# Side-chain replacements in a minibinder against a DeoR-type helix-turn-helix protein

The target was an HTH deoR-type domain-containing protein, possibly a single domain of it, and the binder had 91 residues. All structures and binding outcomes here were computed, and none was checked by experiment.

Target sequence: MVTIRDLPLPEFEERQKRAIEYLKSKGKITNKEYQELCAVNRITAFRDLSELVEKKIVEKIGKTGRWIHYILKR

Starting design: QDFFKGLDNFDFNDPDIDEEFLEAIYKIGKRVMKKYSKNELRRAMRTFLSDVMRFVEKNYGSLSGKKFRRFMRHGRRVALAFFKLFIEDLQ

Modelled complex:
């Protein structure tokens, strides 16, 4: 019998949904916050956020690592 | 086959892996994945790794030999991590 605790970790599409809901609520998200939100490592978070930028769903703000964050694109 | 086993010990939070490095490798990955079909996955991986190593040598080749070899190792591992993600998207 499979329980909810036995379900696999969220796939990219589900992580994307979580990130969008977080952005609607908080206004911005960082790579570190994405890692915590979706239980993924830094590389996975970077790829996911970069895909959202490429899809024009979010905009990357800032040039240096500690200032970099993402907001919903209008 | 087990290309990704070395990633278990990789420090994804290593400060030598900066945003510019990740951005470049991500763009290389997107380009390579557009160039090759699903049937050419091994060739795509070799091209991706080769392009990443060329980027590292071109942009970090002036570092000392020890630091340069560390960046060569980082580049290979980051490339494998990205490649794994691109493969997962094909499924």
């Amino acid at each position: 019998m499979v329980t909810i605790r036995d379900l696999p970790l969220p796939e990219f599409e589900e992580r994307q949904k979580r990130a969008i809901e977080y952005l609607k609520s908080k206004g911005k998200i960082t790579n570190k916050e994405y890692q915590e939100l979706c239980a993924v490592n830094r590389i996975t978070a970077f790829r996911d956020l970069s895909e959202l930028v490429e899809k024009k769903i979010v905009e990357k703000i800032g040039k240096t690592g500690r200032w970099i964050h993402y907001i919903l694109k209008r | 086959q087990d290309f990704f086993k070395g990633l278990d010990n990789f420090d994804f939070n290593d400060p030598d892996i900066d945003e510019e490095f990740l951005e470049a490798i991500y763009k290389i990955g997107k380009r390579v994945m557009k160039k090759y079909s699903k049937n050419e996955l091994r060739r795509a991986m070799r091209t991706f790794l080769s392009d990443v190593m060329r980027f590292v040598e071109k942009n970090y080749g002036s570092l000392s030999g020890k630091k340069f070899r560390r960046f060569m190792r980082h580049g290979r591992r980051v490339a494998l991590a990205f490649f794994k993600l691109f493969i997962e998207d094909l499924q």

The starting design sat against a target helix with its own helices 1 and 3. From helix 1, Leu22 and Tyr26 lay against target Phe46, Glu19 and Glu23 paired with target Lys60, and Tyr26 and Lys30 bonded to target Glu51 and Glu54. From helix 3, Val78, Ala81, Phe82 and Leu85 surrounded target Ile43, while Asp89 paired with target Arg47. Binder loop residues Phe12, Asp14 and Ile17 made backbone hydrogen bonds to target Arg42.

Each step modified the parent sequence, meaning the best design up to that point. Replacements always refer to the binder.

## Step 1. I17Q and L85W

For I17Q with L85W, the model expected binding to fall sharply. Ile17 had rested on target Arg42, and Leu85 against target Ile43, Thr44 and Arg47. The variant could not be placed reliably, so its new contacts were unknown. Glutamine may have weakened the loop's nonpolar contact, or tryptophan may have crowded helix 3. The starting design remained the parent.

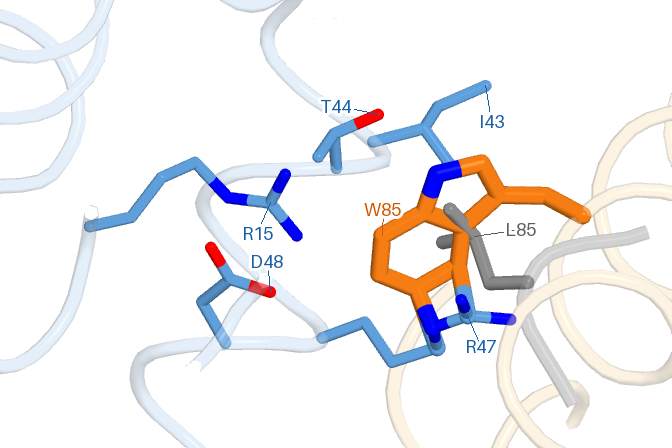
L85W near target Ile43, Thr44 and Arg47, with the old side chain gray, the new one orange and target residues blue. Only one of the repeated predictions is pictured each time, with dashes for its possible hydrogen bonds; the text counts only contacts that most of the models share.

## Step 2. L22I and E23Y

With L22I and E23Y, the binder was predicted to underperform the parent badly, and its position became uncertain. In helix 1, Leu22 had touched target Phe46 and Glu23 had paired with target Lys60. Isoleucine branches closer to the backbone and might fit the ring less well, while tyrosine cannot form a salt bridge. Neither was kept.

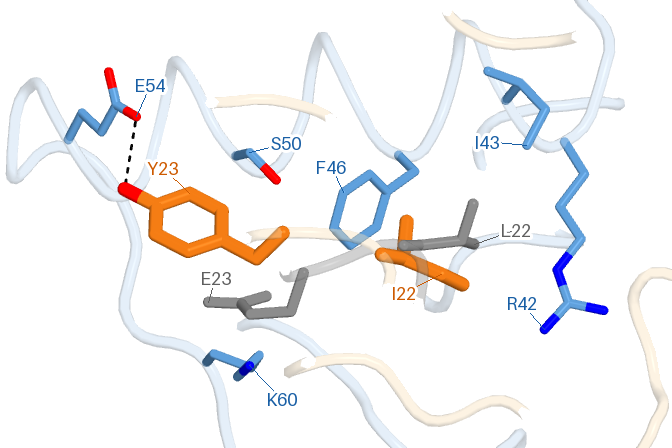
L22I and E23Y near target Phe46 and Lys60.

## Step 3. I17T, E19I and K30E

Predicted affinity for the I17T, E19I and K30E variant went far down. Threonine shortened the loop side chain on target Arg42, and isoleucine removed a charge facing target Lys60. K30E put an acid where lysine had bridged target Glu51 and Glu54, plausibly turning attraction into repulsion. No dependable complex emerged, and all three were dropped.

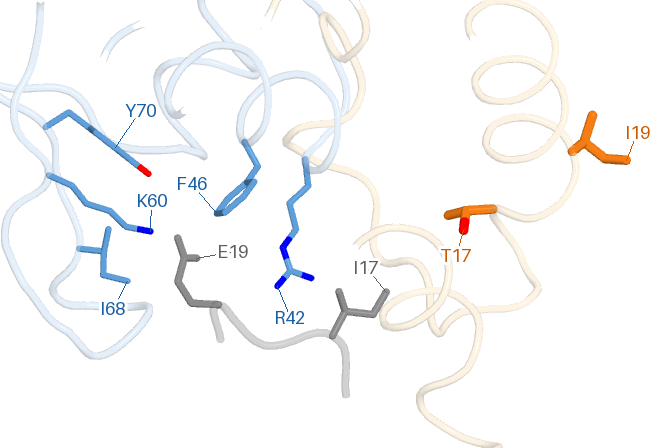
E19I and I17T overlaid on the parent's pose, near target Arg42, Lys60 and Ile68.

## Step 4. E19G, Y26F and V78A

E19G, Y26F and V78A were together expected to lower affinity greatly, leaving the binding mode unresolved. Each removed something: the side chain reaching target Phe46, Ile68 and Lys60, the hydroxyl available to target Glu51 and Glu54, and part of the cover over target Ile43. Their separate costs could not be told apart, and the parent was retained.

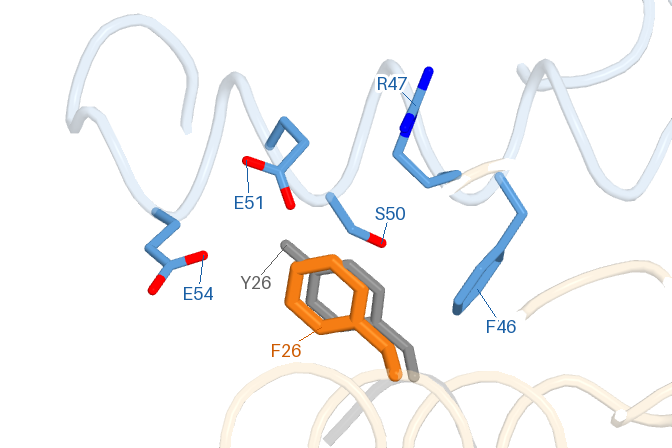
Y26F overlaid on the parent's pose, near target Phe46, Glu51 and Glu54.

## Step 5. E23M and Y26E

With E23M and Y26E, the modelled complex seemed much more loosely bound and had no clear geometry. Tyr26 had lain across target Phe46, Arg47, Ser50 and Glu51. Glutamate gave up that ring and probably brought a negative charge near two target acids, while methionine could not pair with target Lys60. Both were discarded.

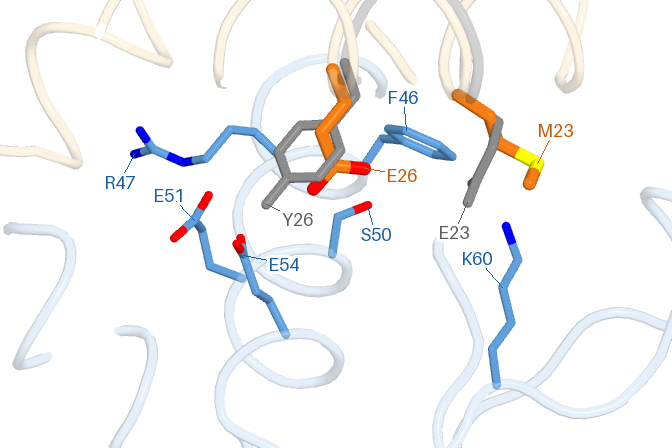
Y26E and E23M overlaid on the parent's pose, near target Glu51, Glu54 and Lys60.

## Step 6. K30H and D89E

Once the binder acquired K30H and D89E, the complex was predicted to be far less stable. Histidine, shorter than lysine and mostly neutral, was probably a poor partner for target Glu51 and Glu54. Glutamate preserved the charge that had faced target Arg47 but lengthened its reach. No trustworthy structure distinguished these effects, and the parent stood.

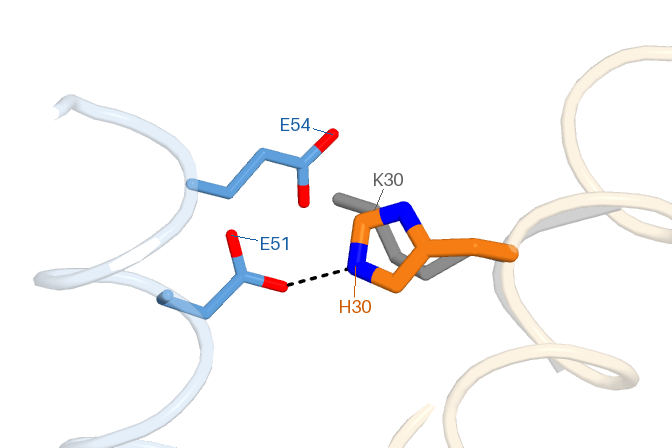
K30H beside target Glu51 and Glu54.

## Step 7. E23R, Y26E and K30R

For E23R, Y26E and K30R, the model expected a steep fall in binding and found no settled arrangement. Arg23 would face target Lys60 and Glu26 the target's acidic pair, suggesting two repulsions. K30R conserved its charge, but could not be judged in this company. None was carried forward.

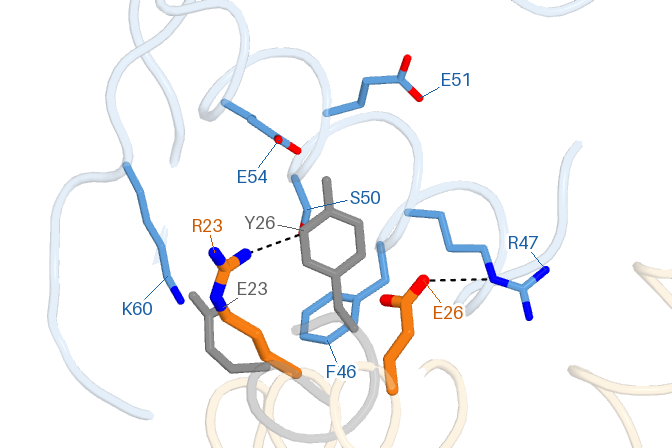
Y26E and E23R near target Glu51, Glu54 and Lys60.

## Step 8. I17S, E19R and L85Y

The binder carrying I17S, E19R and L85Y fell far short of the parent in prediction. Serine offered target Arg42 little surface, arginine reversed the charge facing target Lys60, and tyrosine added bulk beside target Ile43 and Thr44. Any of these could explain why docking became uncertain. The set was rejected.

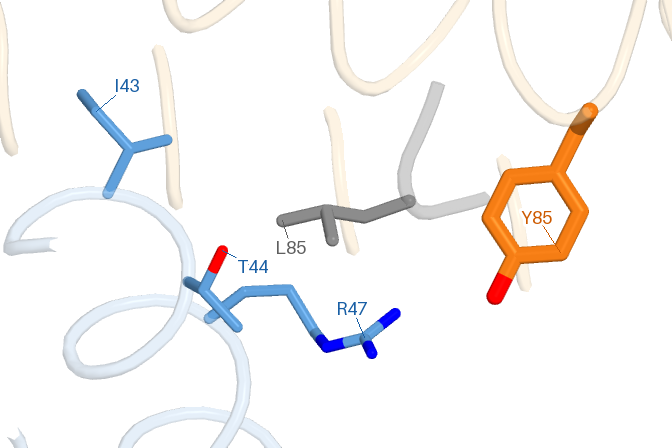
L85Y overlaid on the parent's pose, near target Ile43, Thr44 and Arg47.

## Step 9. E19A and L85A

Predicted affinity for the E19A and L85A variant dropped heavily, with no reliable placement. Alanine could neither pair with target Lys60 nor match leucine's reach across target Ile43, Thr44 and Arg47. Both larger and smaller residues at binder position 85 had now fared poorly, hinting at a size preference, though always alongside other replacements. The parent was unchanged.

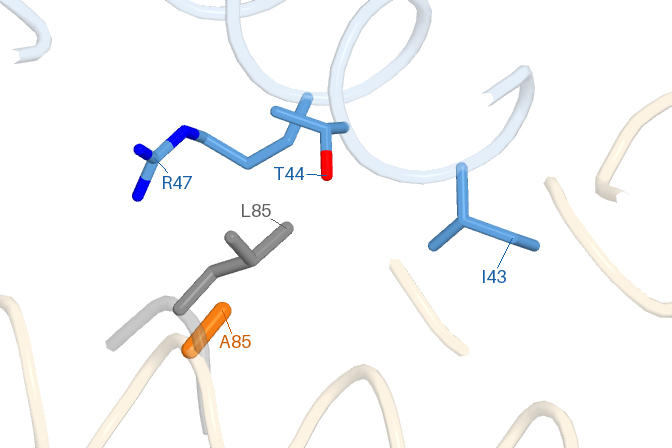
L85A overlaid on the parent's pose, near target Ile43, Thr44 and Arg47.

## Step 10. I17G, F82L and D89L

I17G, F82L and D89L were expected to reduce affinity severely. Phe82 had spanned target Ile43, Phe46 and Arg47, a patch that leucine might fill incompletely. Glycine removed the side chain resting on target Arg42, and Leu89 had no charge for target Arg47. The model could not position this variant with confidence, and it was set aside.

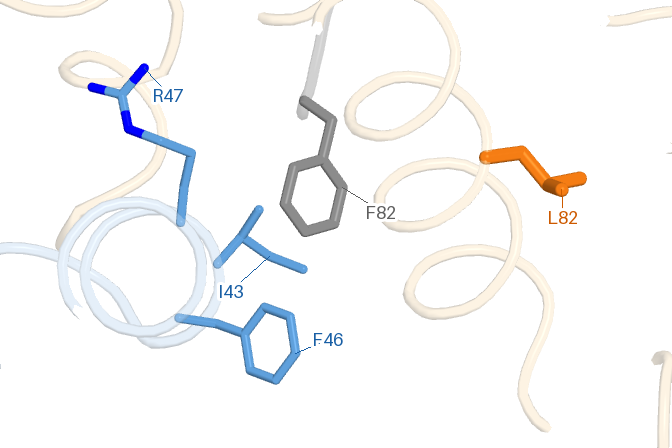
F82L overlaid on the parent's pose, near target Ile43, Phe46 and Arg47.

## Step 11. Y26N and D89N

With Y26N and D89N, the predicted complex seemed more loosely bound, though the decline was milder than in earlier steps. Asparagine can hydrogen-bond, but probably lacked tyrosine's reach toward target Glu51 and Glu54, and could not replace aspartate's charge at target Arg47. The orientation was again doubtful, and neither was adopted.

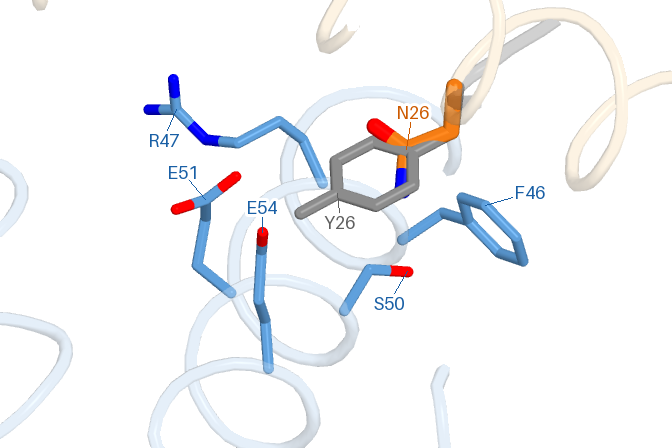
Y26N overlaid on the parent's pose, near target Phe46, Glu51 and Glu54.

## Step 12. D18S, T47V and V78I

Once the binder acquired D18S, T47V and V78I, the complex was predicted to be far more stable. Ile78 kept valine's contact with target Ile43, and its extra carbon may have filled that spot better. Ser18, like the aspartate before it, only grazed target Arg42. Binder position 47, in helix 2, had no consistent target contact before or after, so any effect of valine was presumably indirect.

Elsewhere, binder Leu22 gained contact with target Arg42, Asp14 lost its backbone hydrogen bond to that residue, and Tyr26 stopped packing against target Glu51 while still hydrogen-bonding to it. These small shifts did not clearly explain so large a gain, and no replacement could be credited alone. All three entered the parent sequence.

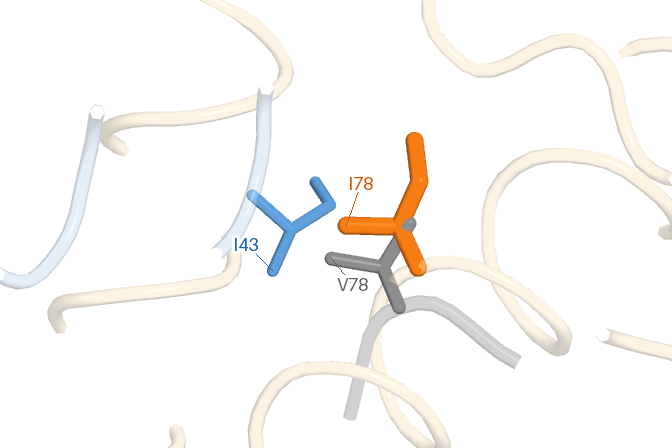
V78I beside target Ile43.

## Step 13. E19R and D89H

For E19R with D89H, the model expected binding to fall far below that of the new parent. The pair removed the acids that had formed salt bridges with target Lys60 and Arg47, and Arg19 probably repelled the lysine. No credible docking resulted, and both were dropped.

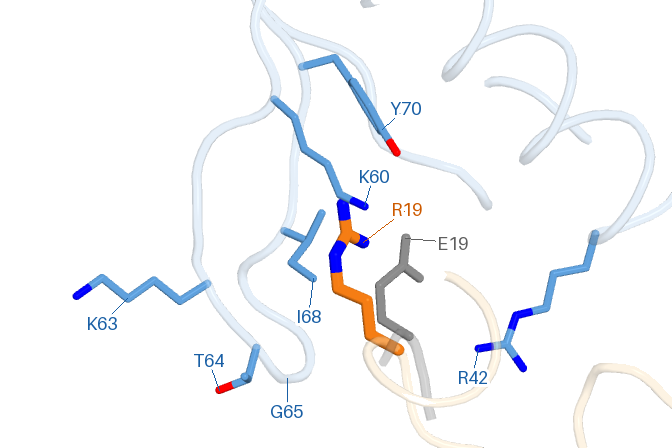
E19R overlaid on the parent's pose, near target Lys60, Ile68 and Tyr70.

## Step 14. E20R, Y26H and L85W

With E20R, Y26H and L85W, the binder was predicted to trail the parent widely, and its contacts could not be assigned. Glu20 had only brushed target Lys63 and Thr64, so the other positions seemed likelier causes. Histidine retained a ring but shortened the reach to target Glu51 and Glu54, and tryptophan again risked crowding target Ile43 and Thr44. The parent was kept.

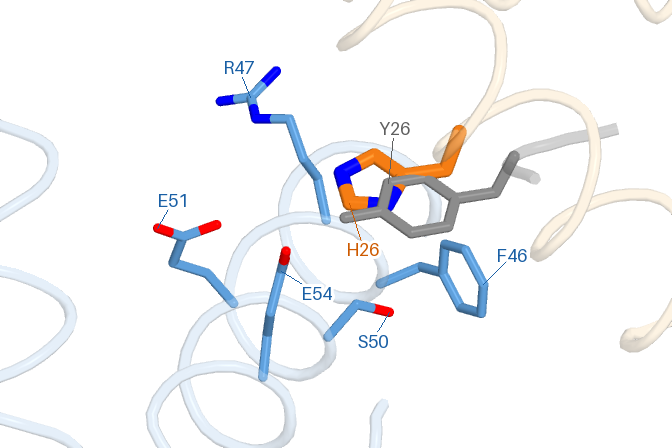
Y26H near target Phe46, Glu51 and Glu54.

## Step 15. E23D and I78E

Predicted affinity for the E23D and I78E variant went down steeply. In this parent, Glu23 touched target Phe46 as well as pairing with Lys60, and aspartate may have been too short for those contacts. Glu78 would press a charge against nonpolar target Ile43, likely a costly burial. The complex was poorly defined, and neither was retained.

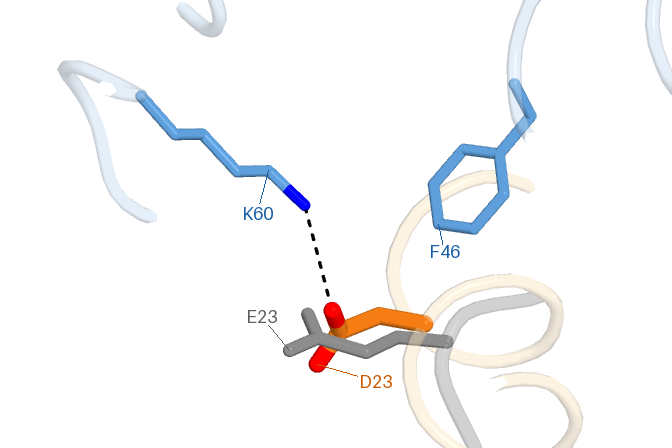
E23D near target Phe46 and Lys60.

## Step 16. F82W and D89Y

F82W and D89Y were expected to lower affinity, by a clear but smaller margin. Trp82 kept the contacts with target Ile43, Phe46 and Arg47 and added a hydrogen bond to the Ile43 backbone. Tyr89 traded the salt bridge for packing against target Phe12 and Arg47.

The binder shifted, however, and helix 1 lost three interactions: Leu22 with target Arg42, Glu23 with target Phe46, and the Tyr26 hydrogen bond to target Glu54. Extra bulk on helix 3 may have bought local contacts at its neighbor's expense. The pair was not kept.

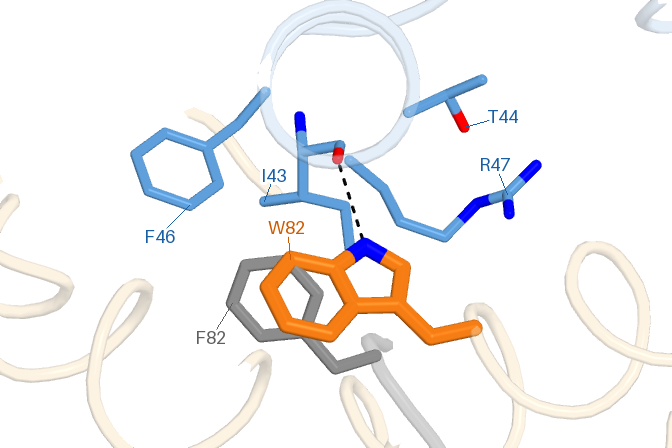
F82W near target Ile43, Phe46 and Arg47.

## Step 17. F10Y and E20D

With F10Y and E20D, the modelled complex seemed more tightly bound. Neither phenylalanine nor tyrosine at binder loop position 10 touched the target consistently, and the shorter Asp20 gave up a faint contact with target Lys63 and Thr64. The contacts therefore did not explain the gain. Both replacements joined the parent sequence.

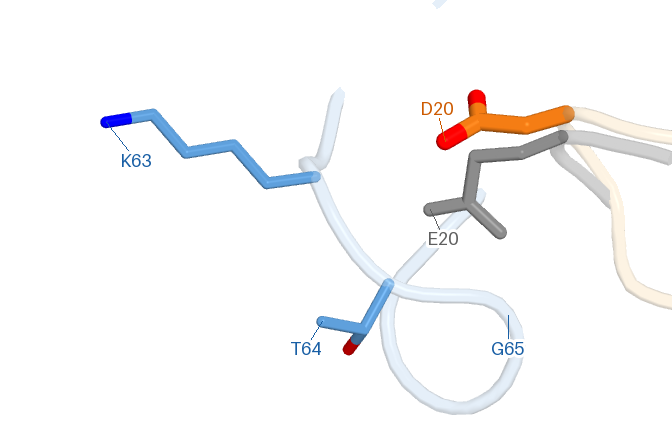
E20D near target Lys63, Thr64 and Gly65.

## Step 18. L22Q and F82M

Once the binder acquired L22Q and F82M, the complex was predicted to be much less stable and lacked a convincing orientation. Leu22 and Phe82 had both pressed against target Phe46, from helices 1 and 3. A polar amide and a flexible methionine probably covered that ring less well. Both were discarded.

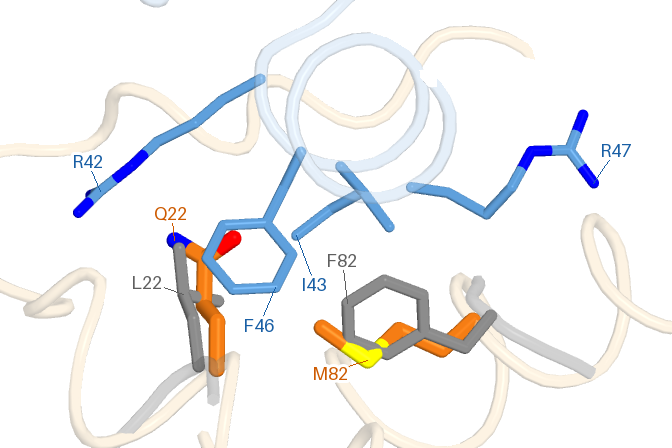
F82M and L22Q overlaid on the parent's pose, near target Arg42, Ile43 and Phe46.

## The resulting design

The best design came from step 17 and carried F10Y, D18S, E20D, T47V and V78I. Its interface was modelled with confidence, and its predicted binding was far better than that of the starting design.

Final sequence: QDFFKGLDNYDFNDPDISEDFLEAIYKIGKRVMKKYSKNELRRAMRVFLSDVMRFVEKNYGSLSGKKFRRFMRHGRRIALAFFKLFIEDLQ

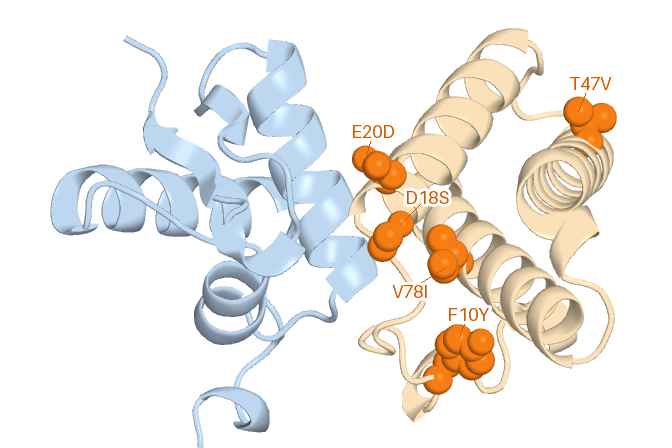
The whole final complex, with the target pale blue, the binder pale orange and the side chains that differ from the start as orange spheres.

## What this target wants from a binder

Every step combined replacements, so preferences at single positions remained inferences. The predictions favored a closely fitted nonpolar center over target Ile43 and Phe46, supplied by binder Leu22, Ile78, Ala81, Phe82 and Leu85. Tyrosine suited binder position 26, offering a ring for target Phe46 and Arg47 and a hydroxyl for Glu51 and Glu54. In the binder loop, Phe12 and Ile17 held target Arg42 through backbone hydrogen bonds and added nonpolar contact.

Around that center, the predictions favored complementary charges: binder Glu19 for target Lys60, Lys30 for target Glu51 and Glu54, and Asp89 for target Arg47. Binder Glu23 also stayed, although in the final model it touched target Phe46 without its earlier salt bridge.

The predictions disfavored variants that reversed or removed these charges, replaced Tyr26, put polar groups into the nonpolar center, or resized binder positions 82 and 85. Both gains came from modest changes that left the main contact residues in place, apart from a slightly larger aliphatic side chain at binder position 78.